This site on the Big-1 domain-containing protein from Streptomycetaceae posed the problem of gripping a surface built largely from small or aliphatic side chains. They lay along a short helix and neighbouring loops, interspersed with a few polar groups and an aspartate. The starting binder was a 67-residue helical minibinder. All structures, and all verdicts on whether binding rose, fell or held, came from computation rather than measurement.

Target sequence: MTSDKKPVQLTARTVSGHVVANAPISGDFEATLTDTDGKPIVGRQITFYSTASGQRVGSATTDQSGIAKLNSGSKILDPVIVASTLTTGCEARFEGDDEYQAASAHAGTAVGV

Starting binder and first baseline: SRRRDMILLYAYFESGNFRMAAYYARRILARAGEGESEEERKELRKIRDGLEAAEKLQRKIDAILAQ

Structure prediction before any mutation:
């Protein structure tokens, strides 16, 4: 064995966004972290990055279903970074820890008018 | 001032006015000087990425409205 850390499965949901002239920009970011059997990995931080720029959008902790959710309604998201992420997609990243290997997943965007 | 430009930049991004967001992004980038700190350079990169996004989003809006 060349690694004593367990592999994981990370998936990222297509970022849904809404851009309308003179209306608040919005974006929802979601990723799911499981072990190789599909069992949820709870209590782990997932960080979302803009695909093109690599800039950090924000982070969230996986819940009982292994799902980390980050949305623009939190008011802590930088709208400039949200806008750039809506045009390039996002990368969800789990940095790994003493138990689990790191992983990343890409999600495209679906922006409606 | 640069502080005022940043406030307006953020307000226009938040409100989805990407034409005005791009205008203020350009103003901030045009006033950037040499010798800025690493923190300031990171901020300017964010604003440049934001400018590109505002232009792309505005083109998307314009194309849909022209249909």
């Amino acid at each position: 064995m060349t690694s004593d850390k367990k592999p994981v499965q990370l998936t990222a949901r297509t970022v849904s966004g809404h851009v309308v002239a003179n209306a608040p920009i919005s974006g929802d970011f979601e990723a799911t972290l499981t072990d190789t059997d599909g069992k949820p990995i709870v209590g782990r931080q997932i960080t979302f990055y803009s695909t093109a720029s690599g800039q950090r959008v924000g982070s969230a902790t996986t819940d009982q279903s292994g799902i980390a959710k980050l949305n623009s309604g939190s008011k802590i998201l930088d709208p400039v970074i949200v806008a750039s992420t809506l045009t390039t997609g996002c990368e969800a990243r789990f940095e790994g820890d003493d138990e689990y290997q790191a992983a990343s997943a890409h999600a495209g965007t679906a922006v409606g008018v | 001032s640069r502080r005022r430009d940043m406030i307006l930049l953020y307000a226009y991004f938040e409100s989805g006015n990407f034409r005005m967001a791009a205008y203020y992004a350009r103003r901030i980038l045009a006033r950037a000087g040499e010798g800025e700190s690493e923190e300031e350079r990171k901020e300017l990169r964010k604003i440049r990425d934001g400018l590109e996004a505002a232009e792309k989003l505005q083109r998307k809006i314009d194309a849909i409205l022209a249909q």

## Round 1: F13I and F18Y

Together, the F13I and F18Y mutations severely compromised predicted affinity. In the baseline, binder F13 in helix 1 lay against target V80 and A83, while F18 in helix 2 covered target V19 and I25. The variant could not be placed reliably, and neither mutation could be singled out as the cause.

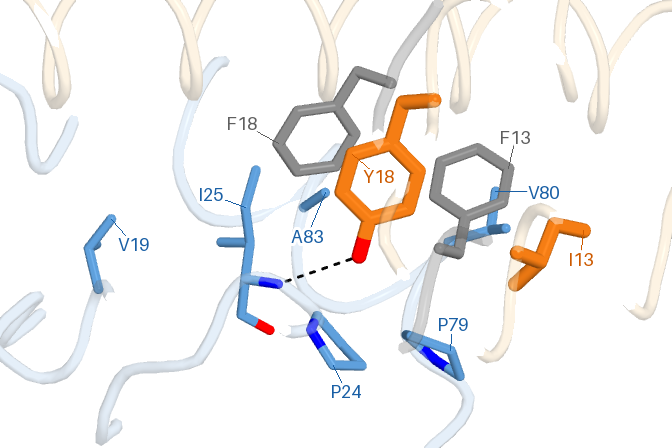
F13I and F18Y near target V19, I25, V80 and A83, with old side chains gray, new ones orange and target residues blue. These views use one predicted model apiece and draw its polar contacts as dashes; a bond that most other predictions lack is treated as absent in the text.

## Round 2: R45T

R45T greatly weakened modelled affinity, leaving no dependable binding mode. Binder R45, in helix 3, had only grazed target Q55, so its contacts did not explain the loss.

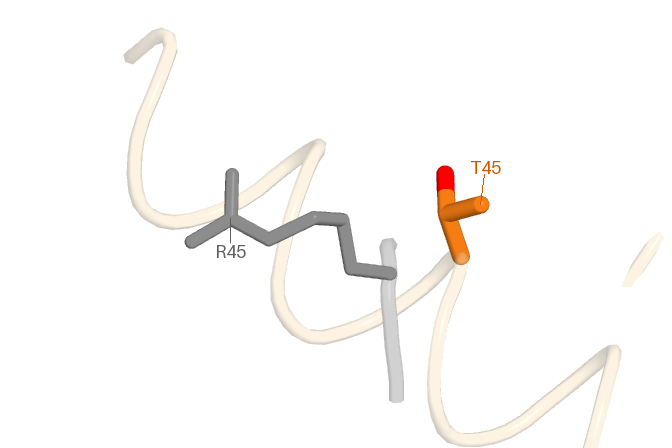
R45T laid onto the baseline's pose, with no target residue close enough to draw.

## Round 3: A53F and L57W

Predicted affinity for the A53F/L57W variant went down sharply. In binder helix 3, A53 had rested against target A83 and S84, and L57 against V19, A83 and T87. No convincing complex emerged, perhaps because one or both aromatic rings were too bulky to fit against the target helix.

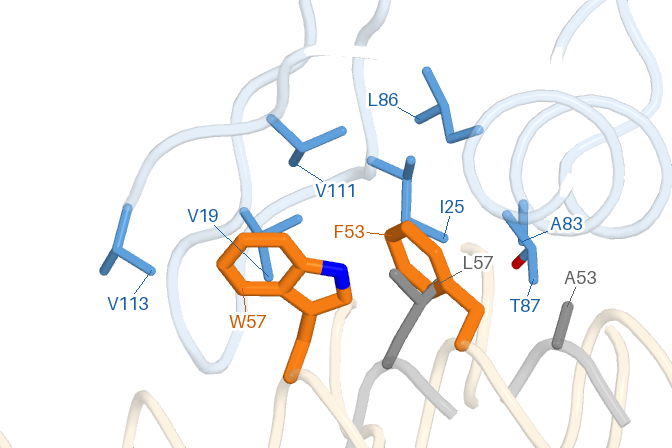
A53F and L57W near target V19, I25, A83 and T87.

## Round 4: N17V and K46Q

On this prediction, N17V with K46Q made binding weaker. Binder loop position 17 skimmed target N22 either way. In helix 3, K46 had formed a salt bridge with target D78 and lain along Q55, V80 and I81. Glutamine hydrogen-bonded to Q55 and D78 but gave up the charge pairing and V80, and nonpolar contacts shifted elsewhere. The lost salt bridge was a plausible cause, though K46Q was not tested alone.

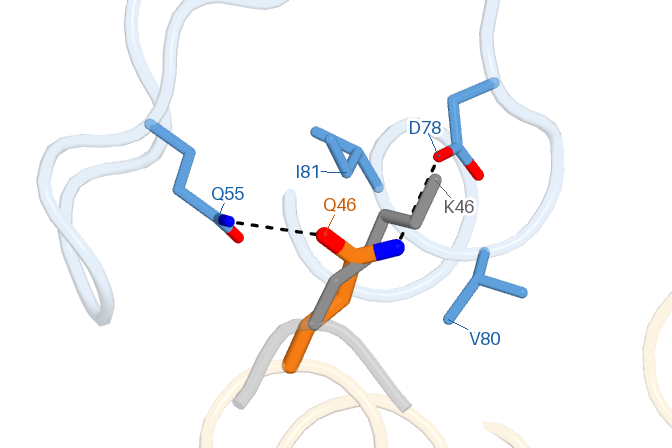
K46Q beside target Q55, D78, V80 and I81.

## Round 5: A53T

What A53T did to predicted binding was weaken it drastically. The binder's alanine had fitted against target A83 and S84, whereas the threonine variant found no reliable placement. The helices probably approached too closely here for even a small branched side chain.

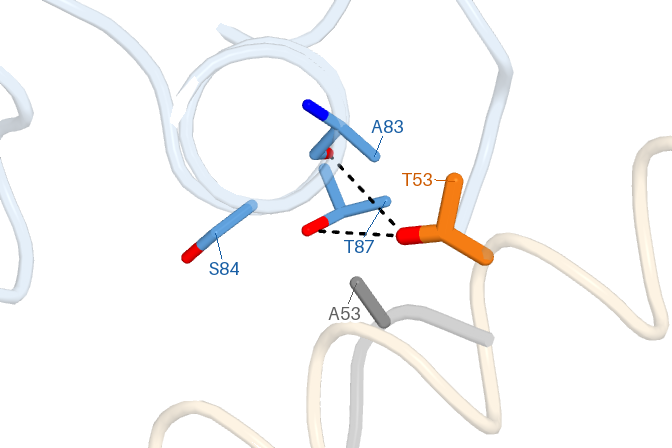
A53T facing target A83, S84 and T87.

## Round 6: D49T

With D49T, binding was expected to increase relative to the baseline. Binder D49, in helix 3, had made only glancing contact with target S53, Q55 and S84, while threonine settled against S53. A neutral side chain with a methyl group probably suited this uncharged patch better than a carboxylate, which is costly to strip of water. The variant became the baseline.

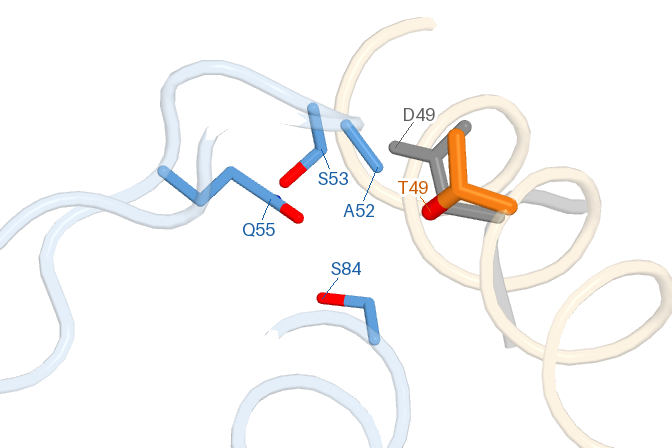
D49T near target A52, S53, Q55 and S84.

## Round 7: Y10F and I64L

The Y10F and I64L pair reduced predicted affinity. Binder Y10, in helix 1, had hydrogen-bonded to target D78 and lain across D78, P79 and V80. Lacking the hydroxyl, phenylalanine kept only V80. Position 64 in helix 3 met target V113 with either side chain, so Y10F was the likelier cause, although it was not isolated.

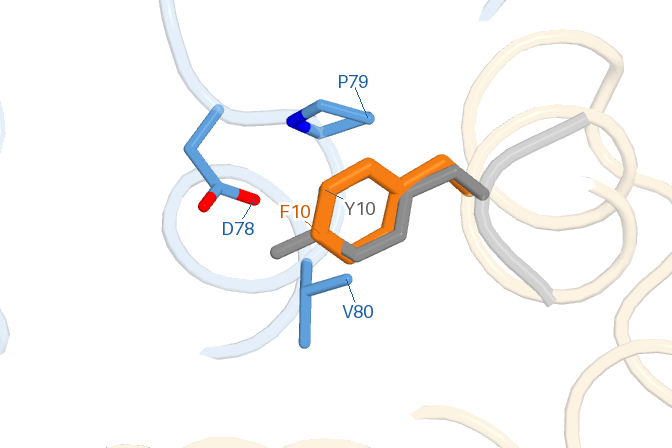
Y10F beside target D78, P79 and V80.

## Round 8: K56F

K56F left modelled affinity about as it was. Both side chains at this helix 3 position leaned on target T87, while binder L57 lost its own contact with T87. The ring apparently offered little beyond lysine's aliphatic stem, and it was not kept.

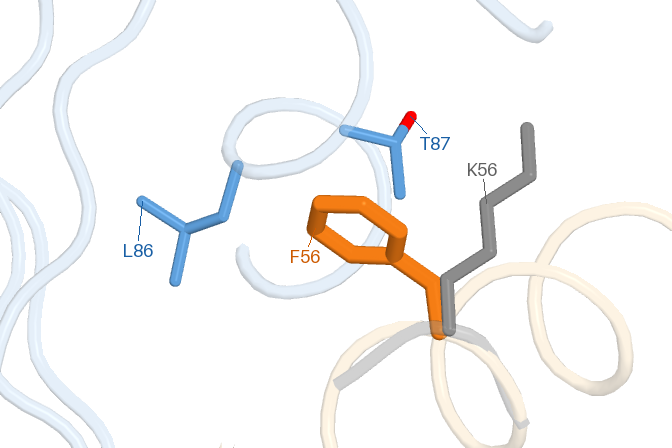
K56F next to target L86 and T87.

## Round 9: G50A

Predicted affinity for the G50A variant fell steeply. Glycine and alanine in binder helix 3 both just brushed target V80, but binder F13 lost a contact with P79. The added methyl may have disturbed a close fit, though so small a change in contacts hardly accounted for the drop.

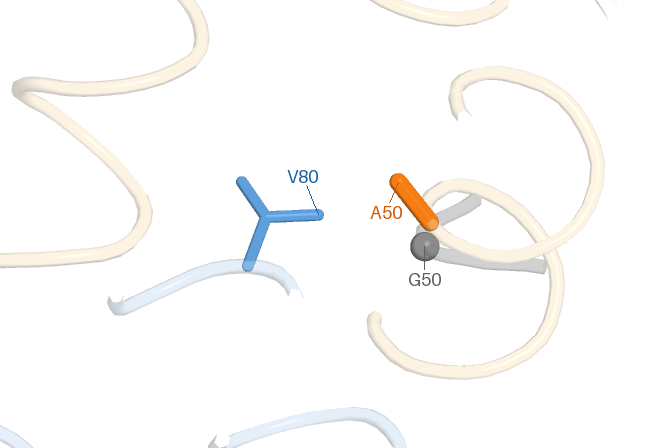
G50A opposite target V80.

## Round 10: L57A

On this prediction, L57A made binding much weaker. Binder L57 had reached target A83 and T87, and the shortened variant had no trustworthy pose. Leucine probably filled a nonpolar space that alanine could not.

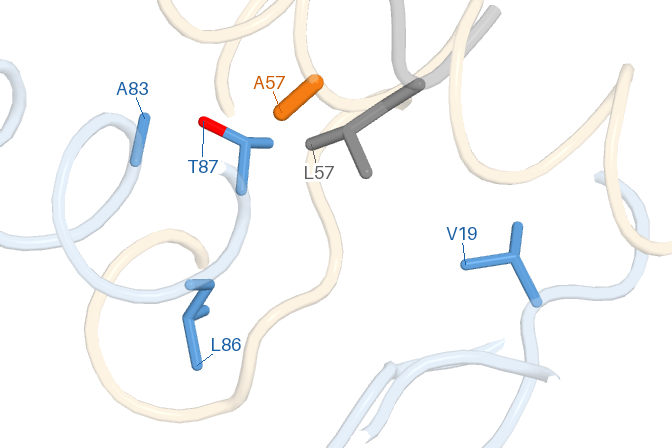
L57A near target V19, A83, L86 and T87.

## Round 11: M6I

M6I did essentially nothing to computed binding. Neither residue at this helix 1 position touched the target consistently. Elsewhere, binder G16 gained a backbone hydrogen bond to target A23, and K46 lost contact with V80. The baseline kept methionine.

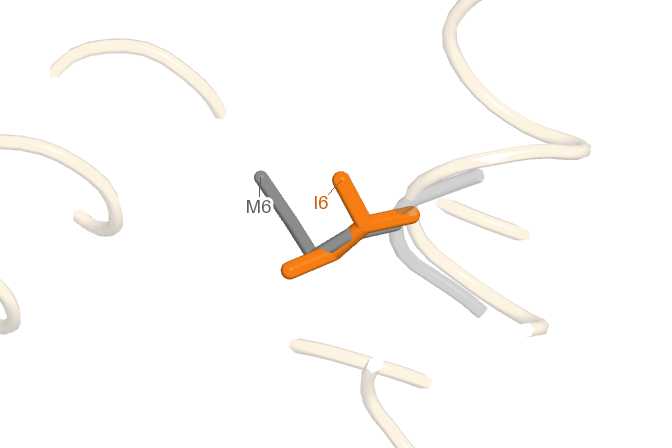
M6I, with no target residue close enough to draw.

## Round 12: F18Y

With F18Y alone, binding was expected to rise above the baseline. Binder F18 had sat against target V19 and I25, whereas tyrosine hydrogen-bonded to the I25 backbone, presumably using its hydroxyl to satisfy a polar group on the loop.

The surroundings adjusted too. Binder A53, L57 and K60 gained contacts with target T87, I25 and V19, respectively. Binder E14 and S15 lost backbone hydrogen bonds to target I25 and A23, and K56 left T87. F18Y was carried forward. Its benefit cast suspicion on F13I in round 1, although the baseline had since changed.

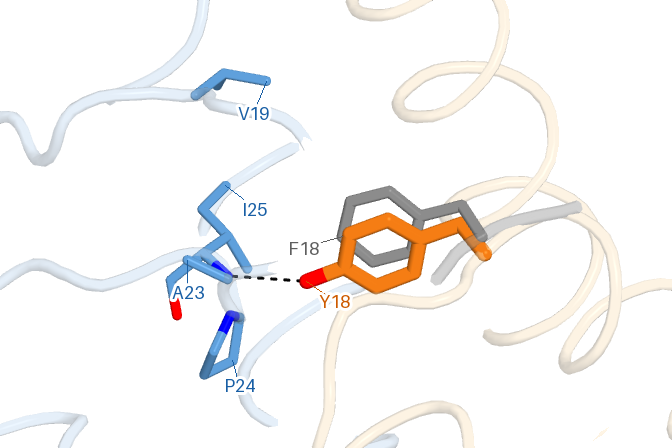
F18Y beside target V19, A23, P24 and I25.

## Round 13: F13L

The F13L mutation badly compromised predicted affinity. Binder F13 had spanned target P79, V80 and A83, but leucine fell short of A83. Binder T49 also lost target A52 and S53, and K42 its hydrogen bond to Q55, despite new contacts for Y18 and K56. The ring's reach and flat shape seemed to help seat the whole binder, consistent with round 1.

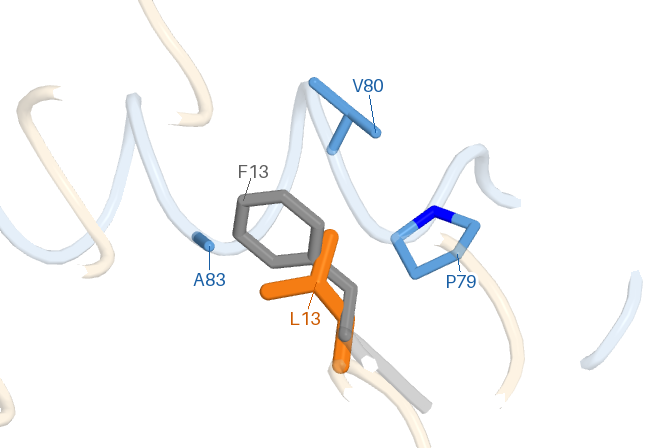
F13L against target P79, V80 and A83.

## Round 14: Y23L and K56A

Y23L with K56A left modelled affinity roughly unchanged. Binder position 23, in helix 2, had no lasting target contact with either residue. Position 56 now touched target V113 as either lysine or alanine, again suggesting a tolerant position. Binder K46 lost contact with V80, and neither mutation was kept.

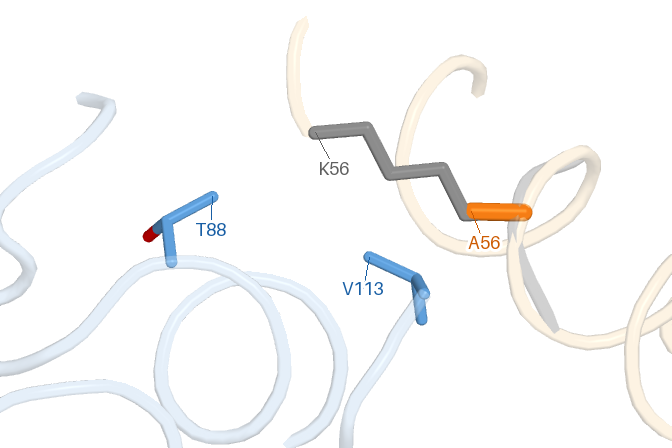
K56A near target T88 and V113.

## Round 15: E52R

Predicted affinity for the E52R variant stayed about the same. Neither side chain at this helix 3 position engaged the target steadily, which probably explained why reversing the charge mattered so little. It was not adopted.

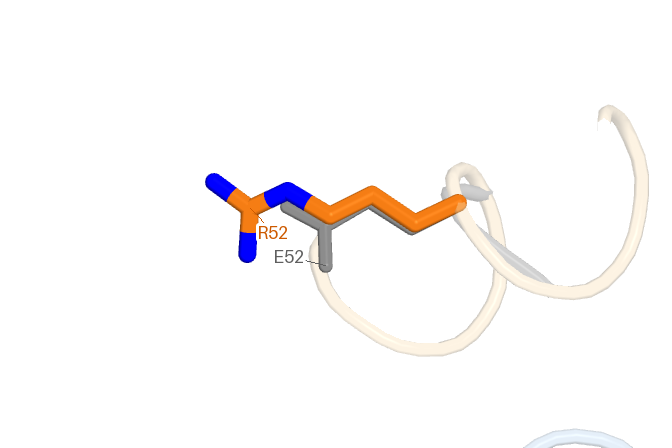
E52R, with no target residue close enough to draw.

## Round 16: E14Q

On this prediction, E14Q made binding no different. Glutamate and glutamine in binder helix 1 both rested on target P79, a contact unlikely to need a charge. Binder L57 picked up target V111, but the baseline stood.

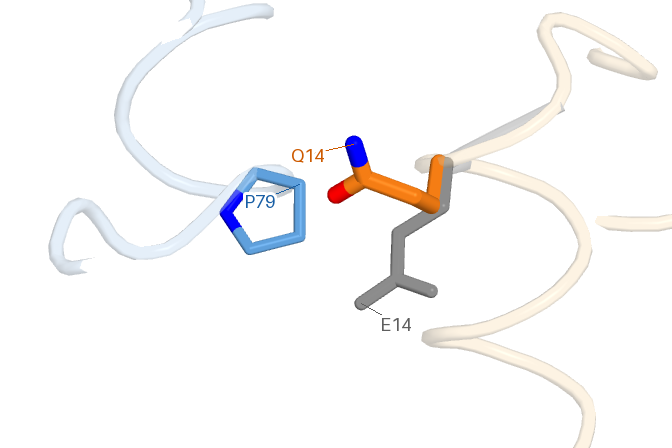
E14Q beside target P79.

## Round 17: R45T and I61V

What R45T and I61V together did to predicted binding was strengthen it. In binder helix 3, threonine kept the contact that R45 now made with target S53. Valine at 61 retained target A21 but released V19, and binder K46 lost Q55. These contacts did not explain the gain, and neither mutation could be credited alone. R45T had been very damaging in round 2, so its effect apparently depended on context, whether I61V or the earlier D49T and F18Y. Both mutations joined the baseline.

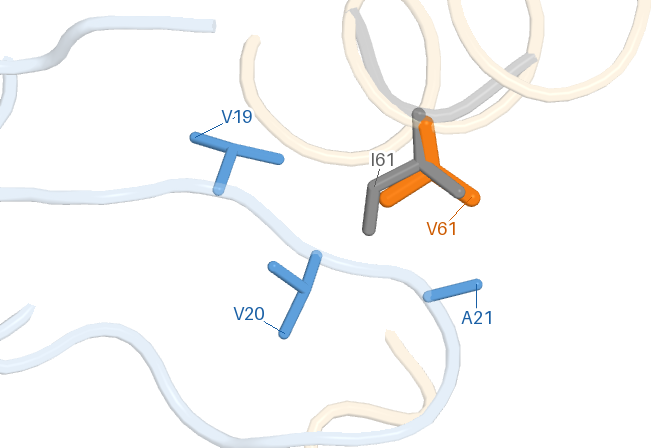
I61V near target V19, V20 and A21.

## Round 18: Y10W and F13A

With Y10W and F13A, binding was expected to drop far below the baseline, and no credible complex was obtained. Binder Y10 had hydrogen-bonded to target D78 and covered P79 and V80, while F13 had covered V80 and A83. Losing either the phenol or the phenyl ring could have unseated helix 1.

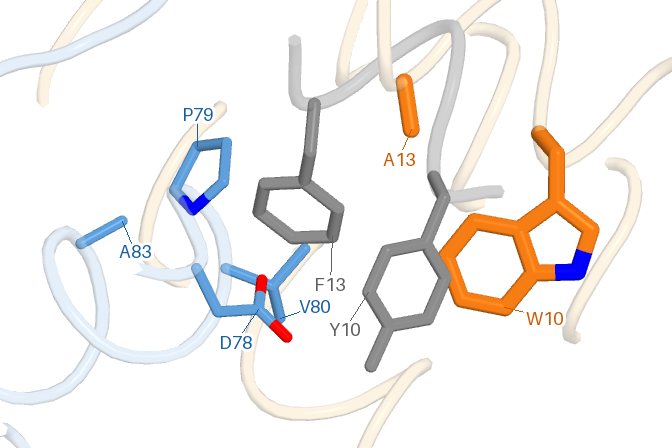
Y10W and F13A near target D78, P79, V80 and A83.

## The final design and the target's preferences

The best design came from round 17 and carried F18Y, R45T, D49T and I61V. It was predicted to bind far better than the start, with a confidently modelled interface.

Final binder: SRRRDMILLYAYFESGNYRMAAYYARRILARAGEGESEEERKELTKIRTGLEAAEKLQRKVDAILAQ

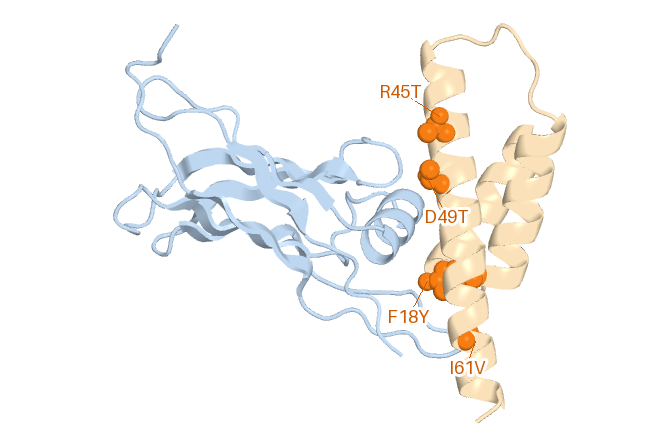
The final complex, with the target pale blue, the binder pale orange and side chains that differ from the start as orange spheres.

Against the target helix, the predictions favored a close fit: the binder's F13 ring over V80 and A83, leucine at 57 reaching T87 and I25, and minimal residues at G50 and A53. They also favored keeping binder Y10 and K46 as hydrogen-bond and salt-bridge partners for target D78, although both were changed only in paired mutations.

At the target's loops, they favored tyrosine at binder position 18 to meet the I25 backbone, and threonine at 49 against A52 and S53. Binder K60, V61, I64 and L65 covered the nonpolar patch of V19, A21, V111 and V113, while positions 6, 14, 23, 52 and 56 tolerated the substitutions tried.

The changes to avoid, by these predictions, were enlarging binder position 50 or 53, shrinking 13 or 57, removing the polar partners of target D78, and introducing R45T without the mutations that accompanied it in the final design.